# Substitutions in a nanobody against a Sulfobacillus NIPSNAP protein

The starting design is a nanobody that sits on a NIPSNAP domain-containing protein from Sulfobacillus, mainly through its CDR3 loop. All structures and outcomes here come from computation, not measurement.

Target: MTRYIVEFRTNPGEGDKAMGLFRQMKEYFKNQHQKTLEVFYQAFGAPGTFQAVMDFESLAQLETLANAIRKDPAYQRLSDEARRVFTADSFSTSVYYQV

Starting nanobody: QVQLQESGGGLVQAGGSLRLSCAASGNIFKNDAMGWYRQAPGKEREFVAAILPSGVAYYADSVKGRFTISRDNAKNTVYLQMNSLKPEDTAVYYCASMLYNYWGQGTQVTVSS

Predicted complex (target, then binder):
Amino acid sequence: MTRYIVEFRTNPGEGDKAMGLFRQMKEYFKNQHQKTLEVFYQAFGAPGTFQAVMDFESLAQLETLANAIRKDPAYQRLSDEARRVFTADSFSTSVYYQV
Amino acid sequence: QVQLQESGGGLVQAGGSLRLSCAASGNIFKNDAMGWYRQAPGKEREFVAAILPSGVAYYADSVKGRFTISRDNAKNTVYLQMNSLKPEDTAVYYCASMLYNYWGQGTQVTVSS
Repeated sequence: MTRYIVEFRTNPGEGDKAMGLFRQMKEYFKNQHQKTLEVFYQAFGAPGTFQAVMDFESLAQLETLANAIRKDPAYQRLSDEARRVFTADSFSTSVYYQV
Repeated sequence: QVQLQESGGGLVQAGGSLRLSCAASGNIFKNDAMGWYRQAPGKEREFVAAILPSGVAYYADSVKGRFTISRDNAKNTVYLQMNSLKPEDTAVYYCASMLYNYWGQGTQVTVSS
């Protein structure tokens, strides 16, 4: 199992828009790609800090999805909104393998 | 849209007590972890305490045993009971929504020796 994690922060005051965007992203991945996107917030730490998590069978499966969404206008629209809601230089990406 | 309003700050002698309140508007309170942060002049804002929707609390080491965070979900309010206050507790205290990244305006706490 390959776990893909993105950590990021909301811009101050954008919390309501972020919640709506998480719901739309979850629906997009479930409906279009049969993938579950899970989103967690940092209950102890910096306010407005989140991790979005998706699990894959392999790194190759992750790369296939990444290529598909890069070309999809529906995903591009969601990604455009994300750029306005989230702090641009707060993104940190990690990939984990199951032991 | 949530607004946070702190109250209960003031001037108190060392060893004294204060109780801060943070009233939240809206109905998001029951699913949100809430936190208290403080900022002294010339210093960065620092974590003080946080409380989960369940009521489970966590504290910075500097305030453990002296401060108690609590919440009343029916009133959409978070409290910070501050006992055995020290001059180093002097700061502006801020309430924050951990999920929504909303902040209050802050309330001044001044502890004199």

Numbering is sequential along each chain, not by an antibody scheme. CDR3 spans the target's Thr10–Gly13 loop, the helix bearing Asp16 and Met19, and the strand residues Tyr41 and Phe50. CDR1 meets target Tyr41, CDR2 meets target Phe44, and framework residues rest on target Pro47.

Each candidate is compared with the template, the best design so far.

## CDR3 and CDR1 around target Tyr41

Q: True or false: Leu99Gln in CDR3 weakens predicted binding.

A: False; it barely shifts, and the template stays. Leucine lies against target Met19, Tyr41 and Phe50, while glutamine keeps only Tyr41. This hydrophobic patch appears to tolerate a polar side chain.

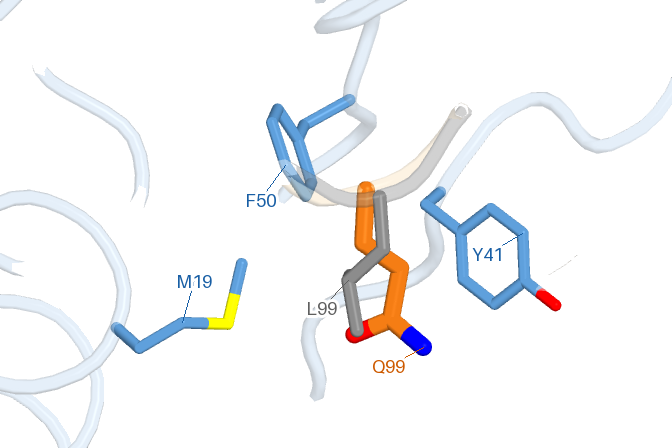
Leu99Gln beside target Met19, Tyr41 and Phe50, with the old side chain gray, the new one orange and target residues blue. In every panel, a dashed line is a polar contact in that particular model; some don't hold up in repeat predictions, and the text doesn't count them.

Q: Would ordering Leu99Ile give me a better predicted binder?

A: No, an equivalent one, so leucine stays. Isoleucine is similarly hydrophobic and touches the same target residues. Nearby, binder Tyr100 gains a backbone hydrogen bond to target Gly15, while binder Met98 leaves target Ala43.

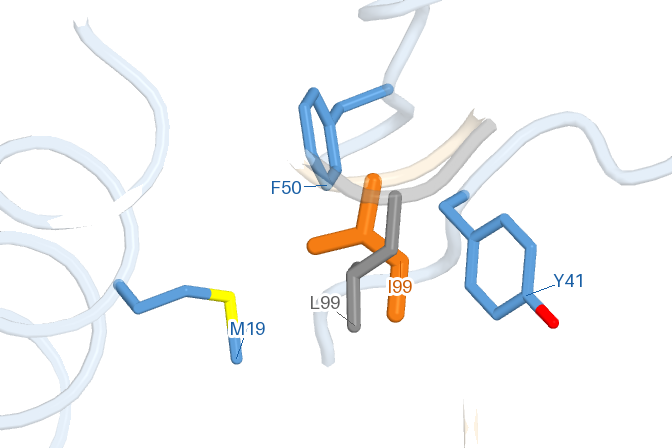
Leu99Ile with target Met19, Tyr41 and Phe50.

Q: I'm considering Ala33Val in CDR1. Is modelled binding better or worse?

A: Far worse. Alanine nestles against target Tyr41 and Ala43, and its backbone hydrogen-bonds to Tyr41. The valine variant cannot be placed reliably on the target. Extra, purely nonpolar bulk may be unwelcome beside the tyrosine hydroxyl.

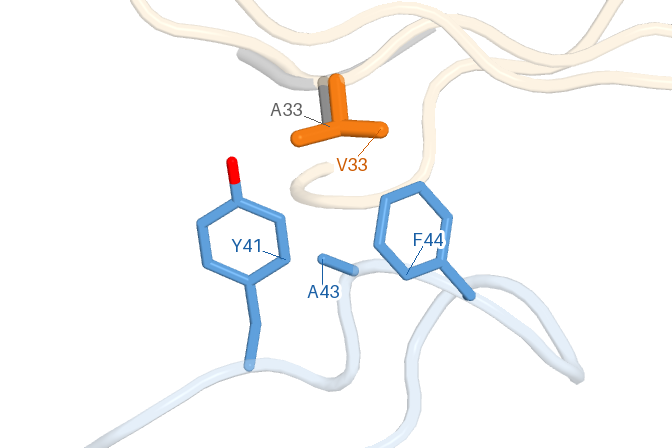
Ala33Val with target Tyr41, Ala43 and Phe44.

Q: Is the CDR3 variant Met98Val/Leu99Met expected to bind worse than the template?

A: No, better, and it becomes the template. Val98 keeps target Tyr41, Ala43 and the backbone bond to Gly48, but gives up Gly45 and Pro47. Met99 covers the same patch as leucine. Binder Tyr100 gains a backbone bond to target Gly15, while binder Ala33 loses its bond to target Tyr41. The pair may seat CDR3 better, but neither substitution can be credited alone.

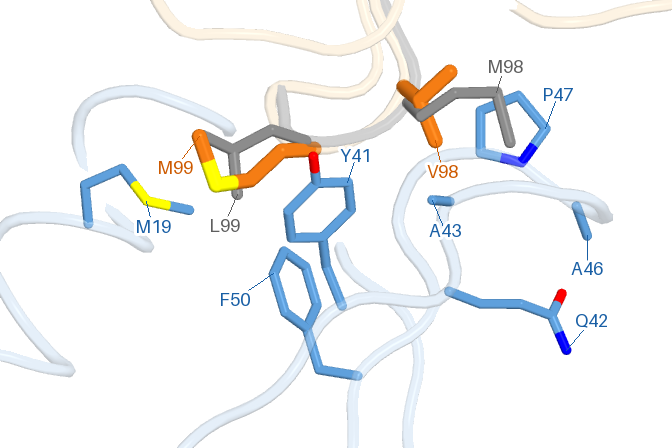
Met98Val/Leu99Met with target residues including Met19, Tyr41, Ala43 and Phe50.

Q: Is Val98Thr predicted to strengthen or weaken binding?

A: To weaken it, so valine stays. Threonine has nearly the same shape and keeps the contacts with target Tyr41, Ala43 and Gly48. Its hydroxyl finds no target partner, so the likely cost is burying a polar group where a methyl was.

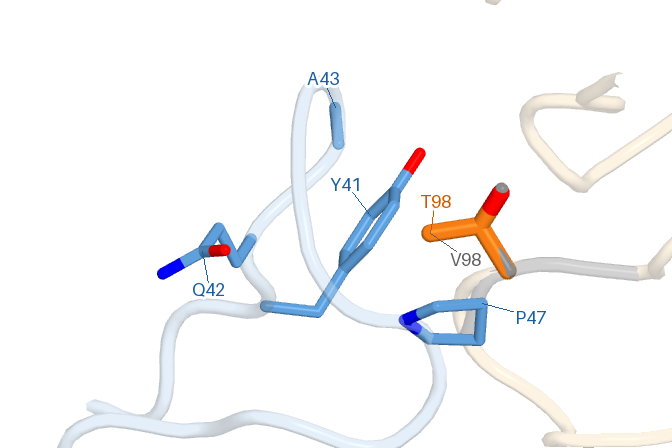
Val98Thr with target Tyr41, Gln42, Ala43 and Pro47.

## Around target Phe44 and Pro47

Q: True or false: Ala33Leu/Tyr58Glu, in CDR1 and CDR2, weakens predicted binding.

A: True, greatly. In the template, Ala33 touches target Tyr41 and Tyr58 touches target Phe44; the variant has no dependable bound position. Leucine may repeat valine's problem, but the new negative charge beside Phe44 could also contribute.

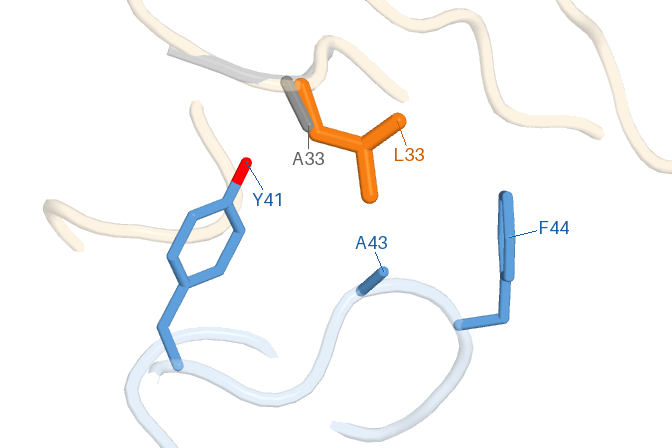
Ala33Leu with target Tyr41, Ala43 and Phe44.

Q: Would ordering Asn101Phe, in CDR3, give me a better predicted binder?

A: No, a far worse one. Asparagine hydrogen-bonds to the backbone and side chain of target Thr10, makes a backbone bond to Gly13, and touches Pro47 and Gly48. Phenylalanine is larger and its ring cannot replace the bonds to Thr10, which may be why no convincing complex emerges.

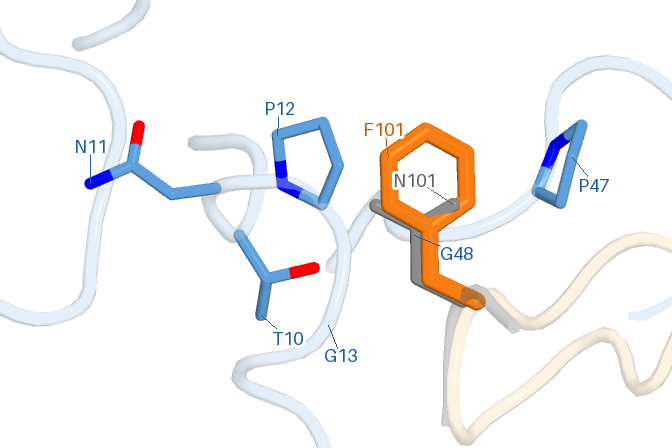
Asn101Phe with the target's Thr10–Gly13 loop, Pro47 and Gly48.

Q: I'm weighing Ala96Leu/Asn101Asp in CDR3. Is modelled binding better or worse?

A: Worse, so neither is kept. Leu96 touches target Pro47 as alanine does. Asp101 keeps only Pro47, losing the bonds to target Thr10 and Gly13, and binder Tyr100 loses its bond to target Gly15. Aspartate's side chain cannot donate a hydrogen bond to a backbone carbonyl, a plausible cause, though leucine's bulk may share the blame.

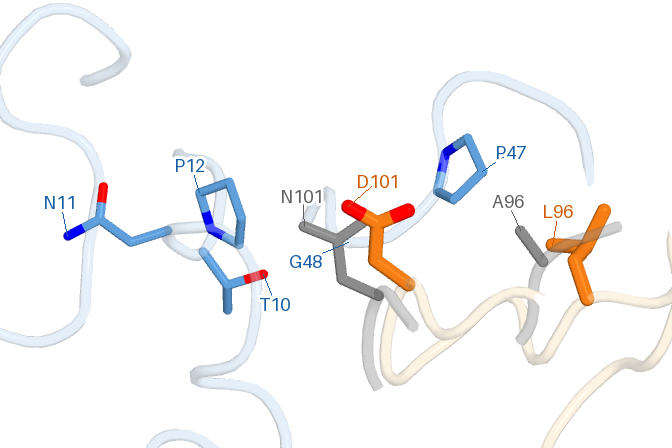
Ala96Leu/Asn101Asp with target Thr10, Asn11, Pro12, Pro47 and Gly48.

Q: Is the Tyr58Arg variant expected to bind worse than the template?

A: No, better, and it becomes the template. Arginine lies against target Phe44 as tyrosine does, and binder Ala33 regains its bond to target Tyr41 and its contact with Ala43. Arginine can pair favorably with aromatic rings, but the contacts do not establish that as the cause.

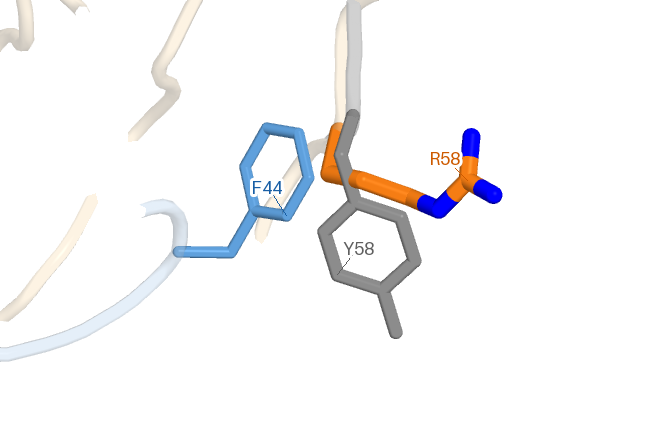
Tyr58Arg with target Phe44.

## Target Tyr41 and its neighbors

Q: Is Met99Gln predicted to strengthen or weaken binding?

A: Neither; it stays about the same, and methionine remains. Similar in length and flexibility, glutamine here keeps target Met19, Tyr41 and Phe50. Position 99 again looks permissive.

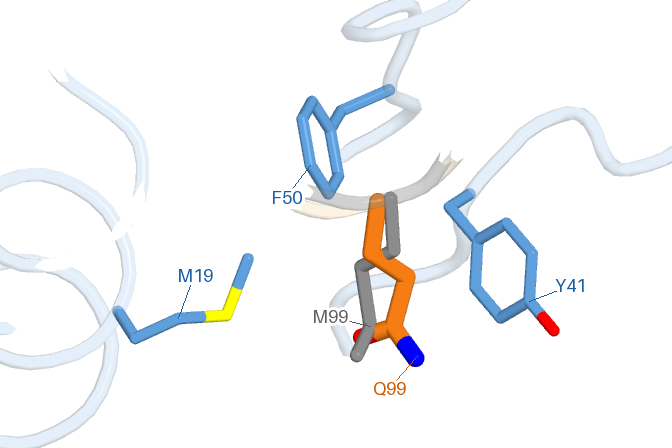
Met99Gln with target Met19, Tyr41 and Phe50.

Q: True or false: Ala33Thr weakens predicted binding.

A: False; it strengthens it, giving a new template. Threonine keeps target Tyr41 and Ala43, and the hydrogen bond to Tyr41 now comes from its side chain instead of its backbone. Valine is about the same size yet fared badly, so the hydroxyl probably matters, although valine was tried on an earlier template.

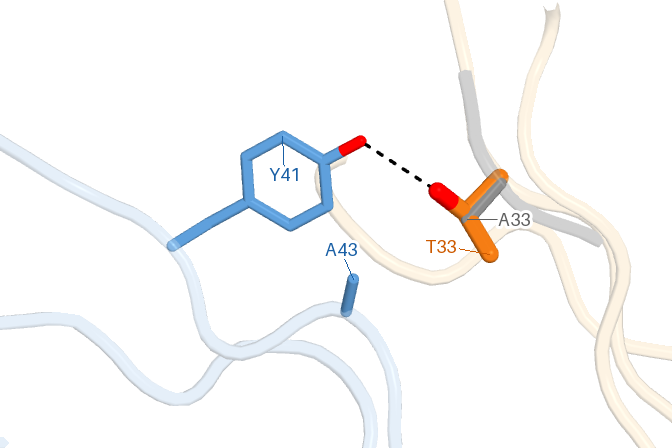
Ala33Thr with target Tyr41 and Ala43.

Q: Would ordering Val98Phe give me a better predicted binder?

A: No, a worse one. The ring keeps target Tyr41 but trades Ala43 for Ala46 and Pro47, and binder Asn101 loses Pro47 and its bond to the Thr10 side chain. CDR1 gains hydrogen bonds without making up the difference. The ring seems too bulky to leave its neighbors undisturbed.

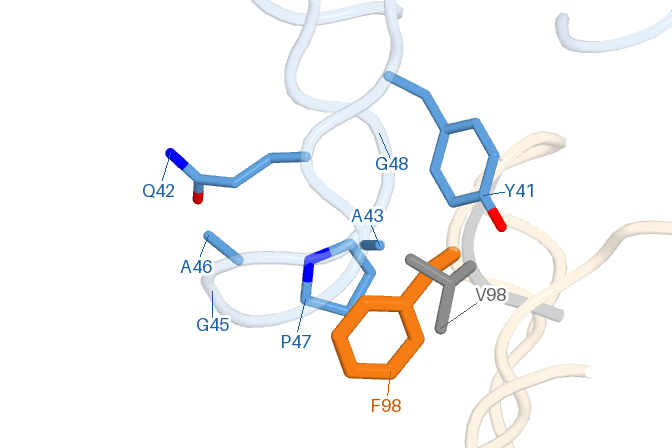
Val98Phe with target Tyr41, Ala43, Ala46, Pro47 and nearby residues.

## CDR2 and the adjoining loops

Q: I'm considering Leu52Tyr in CDR2. Is modelled binding better or worse?

A: Far worse. Leucine rests on target Phe44, and tyrosine keeps that contact while adding Ala43. The contacts do not explain the drop, though a rigid ring may fit this loop poorly.

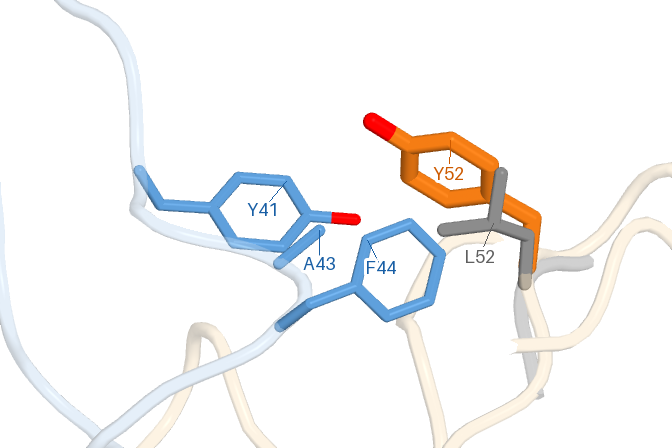
Leu52Tyr with target Tyr41, Ala43 and Phe44.

Q: Is Asp32Gln/Tyr100Val, in CDR1 and CDR3, expected to bind worse than the template?

A: Yes, far worse. Asp32 only grazes target Tyr41, and glutamine makes no lasting contact. Val100 keeps target Gly15 and the backbone bond to it, but falls short of Asp16 and Met19. Losing tyrosine's coverage of the helix is the likelier cause, though neither substitution is tested alone.

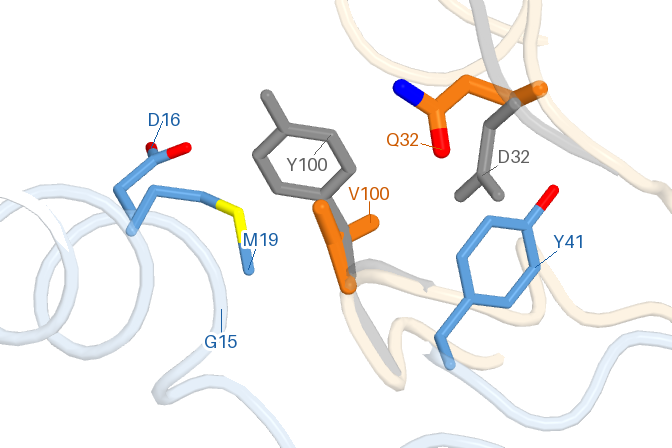
Asp32Gln/Tyr100Val with target Gly15, Asp16, Met19 and Tyr41.

Q: Is Arg58Asn predicted to strengthen or weaken binding?

A: Neither, so arginine stays. Asparagine still touches target Phe44, although binder Asn101 loses its bond to the target's Thr10 side chain. A positive charge therefore seems unnecessary at 58.

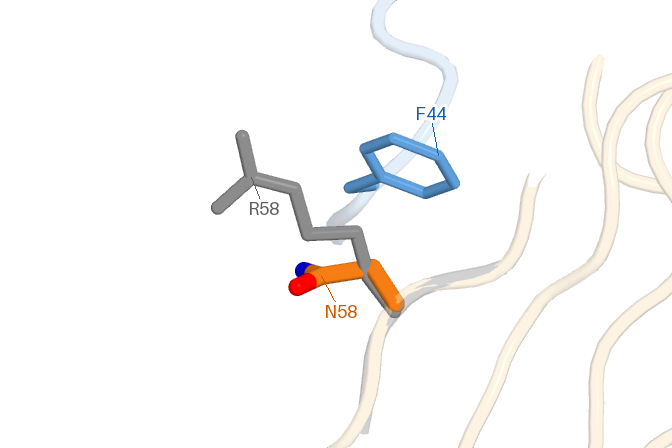
Arg58Asn with target Phe44.

Q: True or false: Leu52Phe weakens predicted binding.

A: True. Phenylalanine touches target Ala43 but loses leucine's contact with Phe44. Both aromatic replacements do worse, suggesting that ring shape, and not just tyrosine's hydroxyl, is the difficulty.

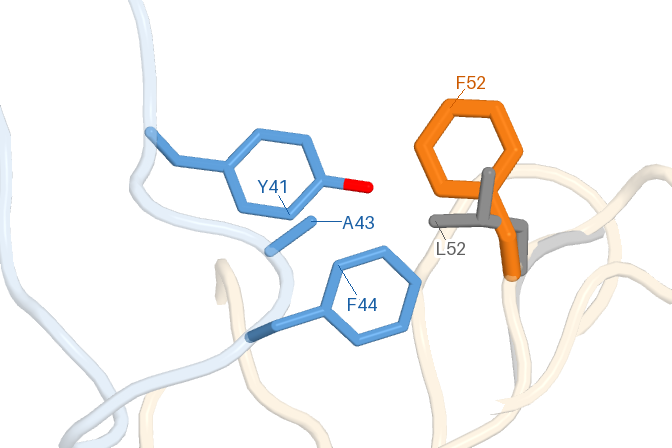
Leu52Phe with target Tyr41, Ala43 and Phe44.

Q: Would ordering Pro53Met, in CDR2, give me a better predicted binder?

A: No, an equivalent one, so proline stays. Proline only brushes target Tyr41, and methionine finds no consistent partner. This peripheral side chain probably contributes little.

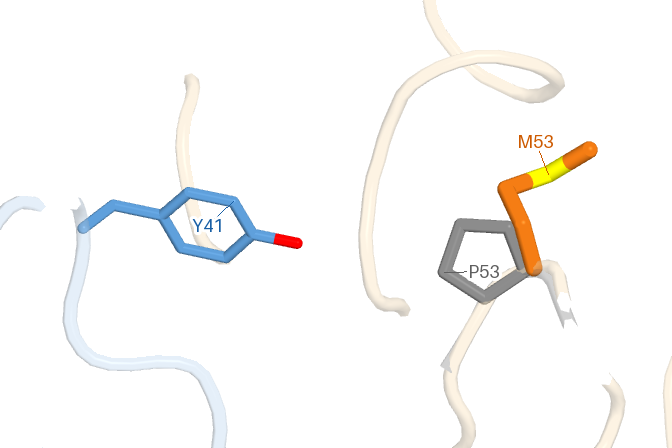
Pro53Met with target Tyr41.

## CDR3 at the target's Thr10–Gly13 loop

Q: I'm weighing Asn101His. Is modelled binding better or worse?

A: Better, and it becomes the template. Histidine preserves asparagine's bonds to target Thr10 and Gly13 and its contacts with Pro47 and Gly48, while adding Asn11 and Pro12. Its small polar ring appears to fill more of the site without sacrificing hydrogen bonding.

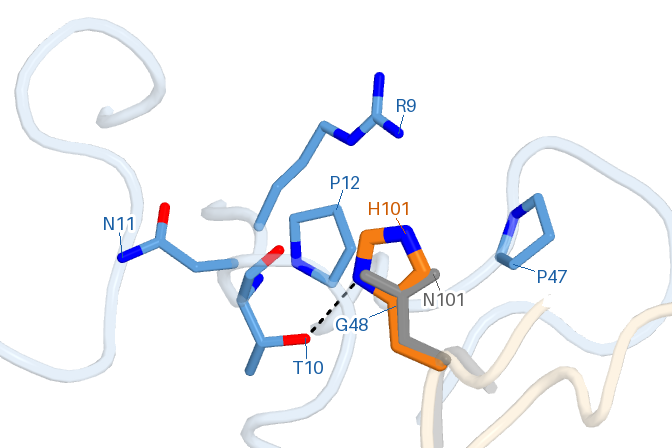
Asn101His with target Thr10, Asn11, Pro12, Pro47 and Gly48.

Q: Is the His101Tyr variant expected to bind worse than the template?

A: Yes, far worse. Tyrosine touches much the same surface but loses the bonds to target Thr10 and Gly13. Binder Tyr100 also leaves target Gly15, and binder Tyr102 leaves Gly13. The larger ring probably pushes this stretch of CDR3 out of place.

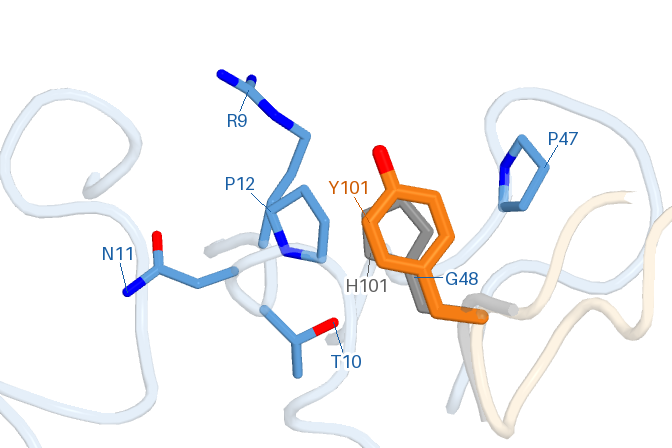
His101Tyr with target Thr10, Asn11, Pro12, Pro47 and Gly48.

## What this target wants

The best design carries Ala33Thr/Tyr58Arg/Met98Val/Leu99Met/Asn101His. It has a confidently modelled interface and is predicted to bind far better than the start.

Final nanobody: QVQLQESGGGLVQAGGSLRLSCAASGNIFKNDTMGWYRQAPGKEREFVAAILPSGVARYADSVKGRFTISRDNAKNTVYLQMNSLKPEDTAVYYCASVMYHYWGQGTQVTVSS

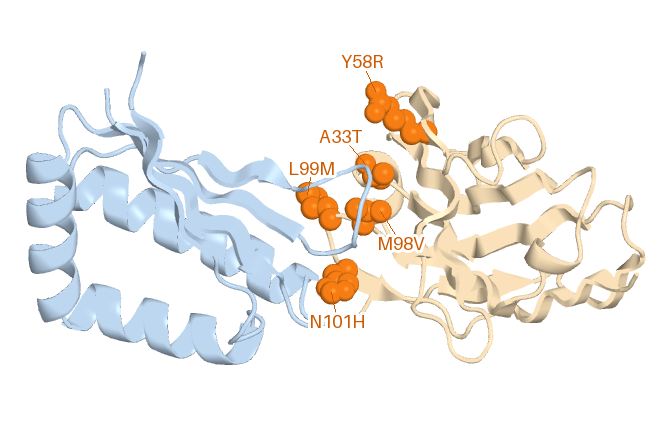
The final complex, with the target pale blue, the binder pale orange and side chains that differ from the start as orange spheres.

The predictions favor compact side chains matched to their partners. Binder position 101 does best with histidine, which bonds to target Thr10 while resting on Pro12. Position 33 favors threonine, which bonds to target Tyr41, and position 98 favors small, nonpolar valine. Leu52 suits target Phe44, and Tyr100 seems worth keeping against the helix. Binder Tyr37, Tyr102 and Trp103, never varied, hold target Gly45, Asp16 and Pro47 respectively.

There is more freedom at binder position 99, which accepts leucine, isoleucine, methionine or glutamine, and at peripheral 53. At 58, arginine does better than tyrosine, and asparagine is comparable to arginine.

The predictions argue against phenylalanine or tyrosine at 52 and 101, threonine or phenylalanine at 98, and valine at 33. Leucine at 33 and aspartate at 101 are also suspect, though each was tried only alongside another substitution.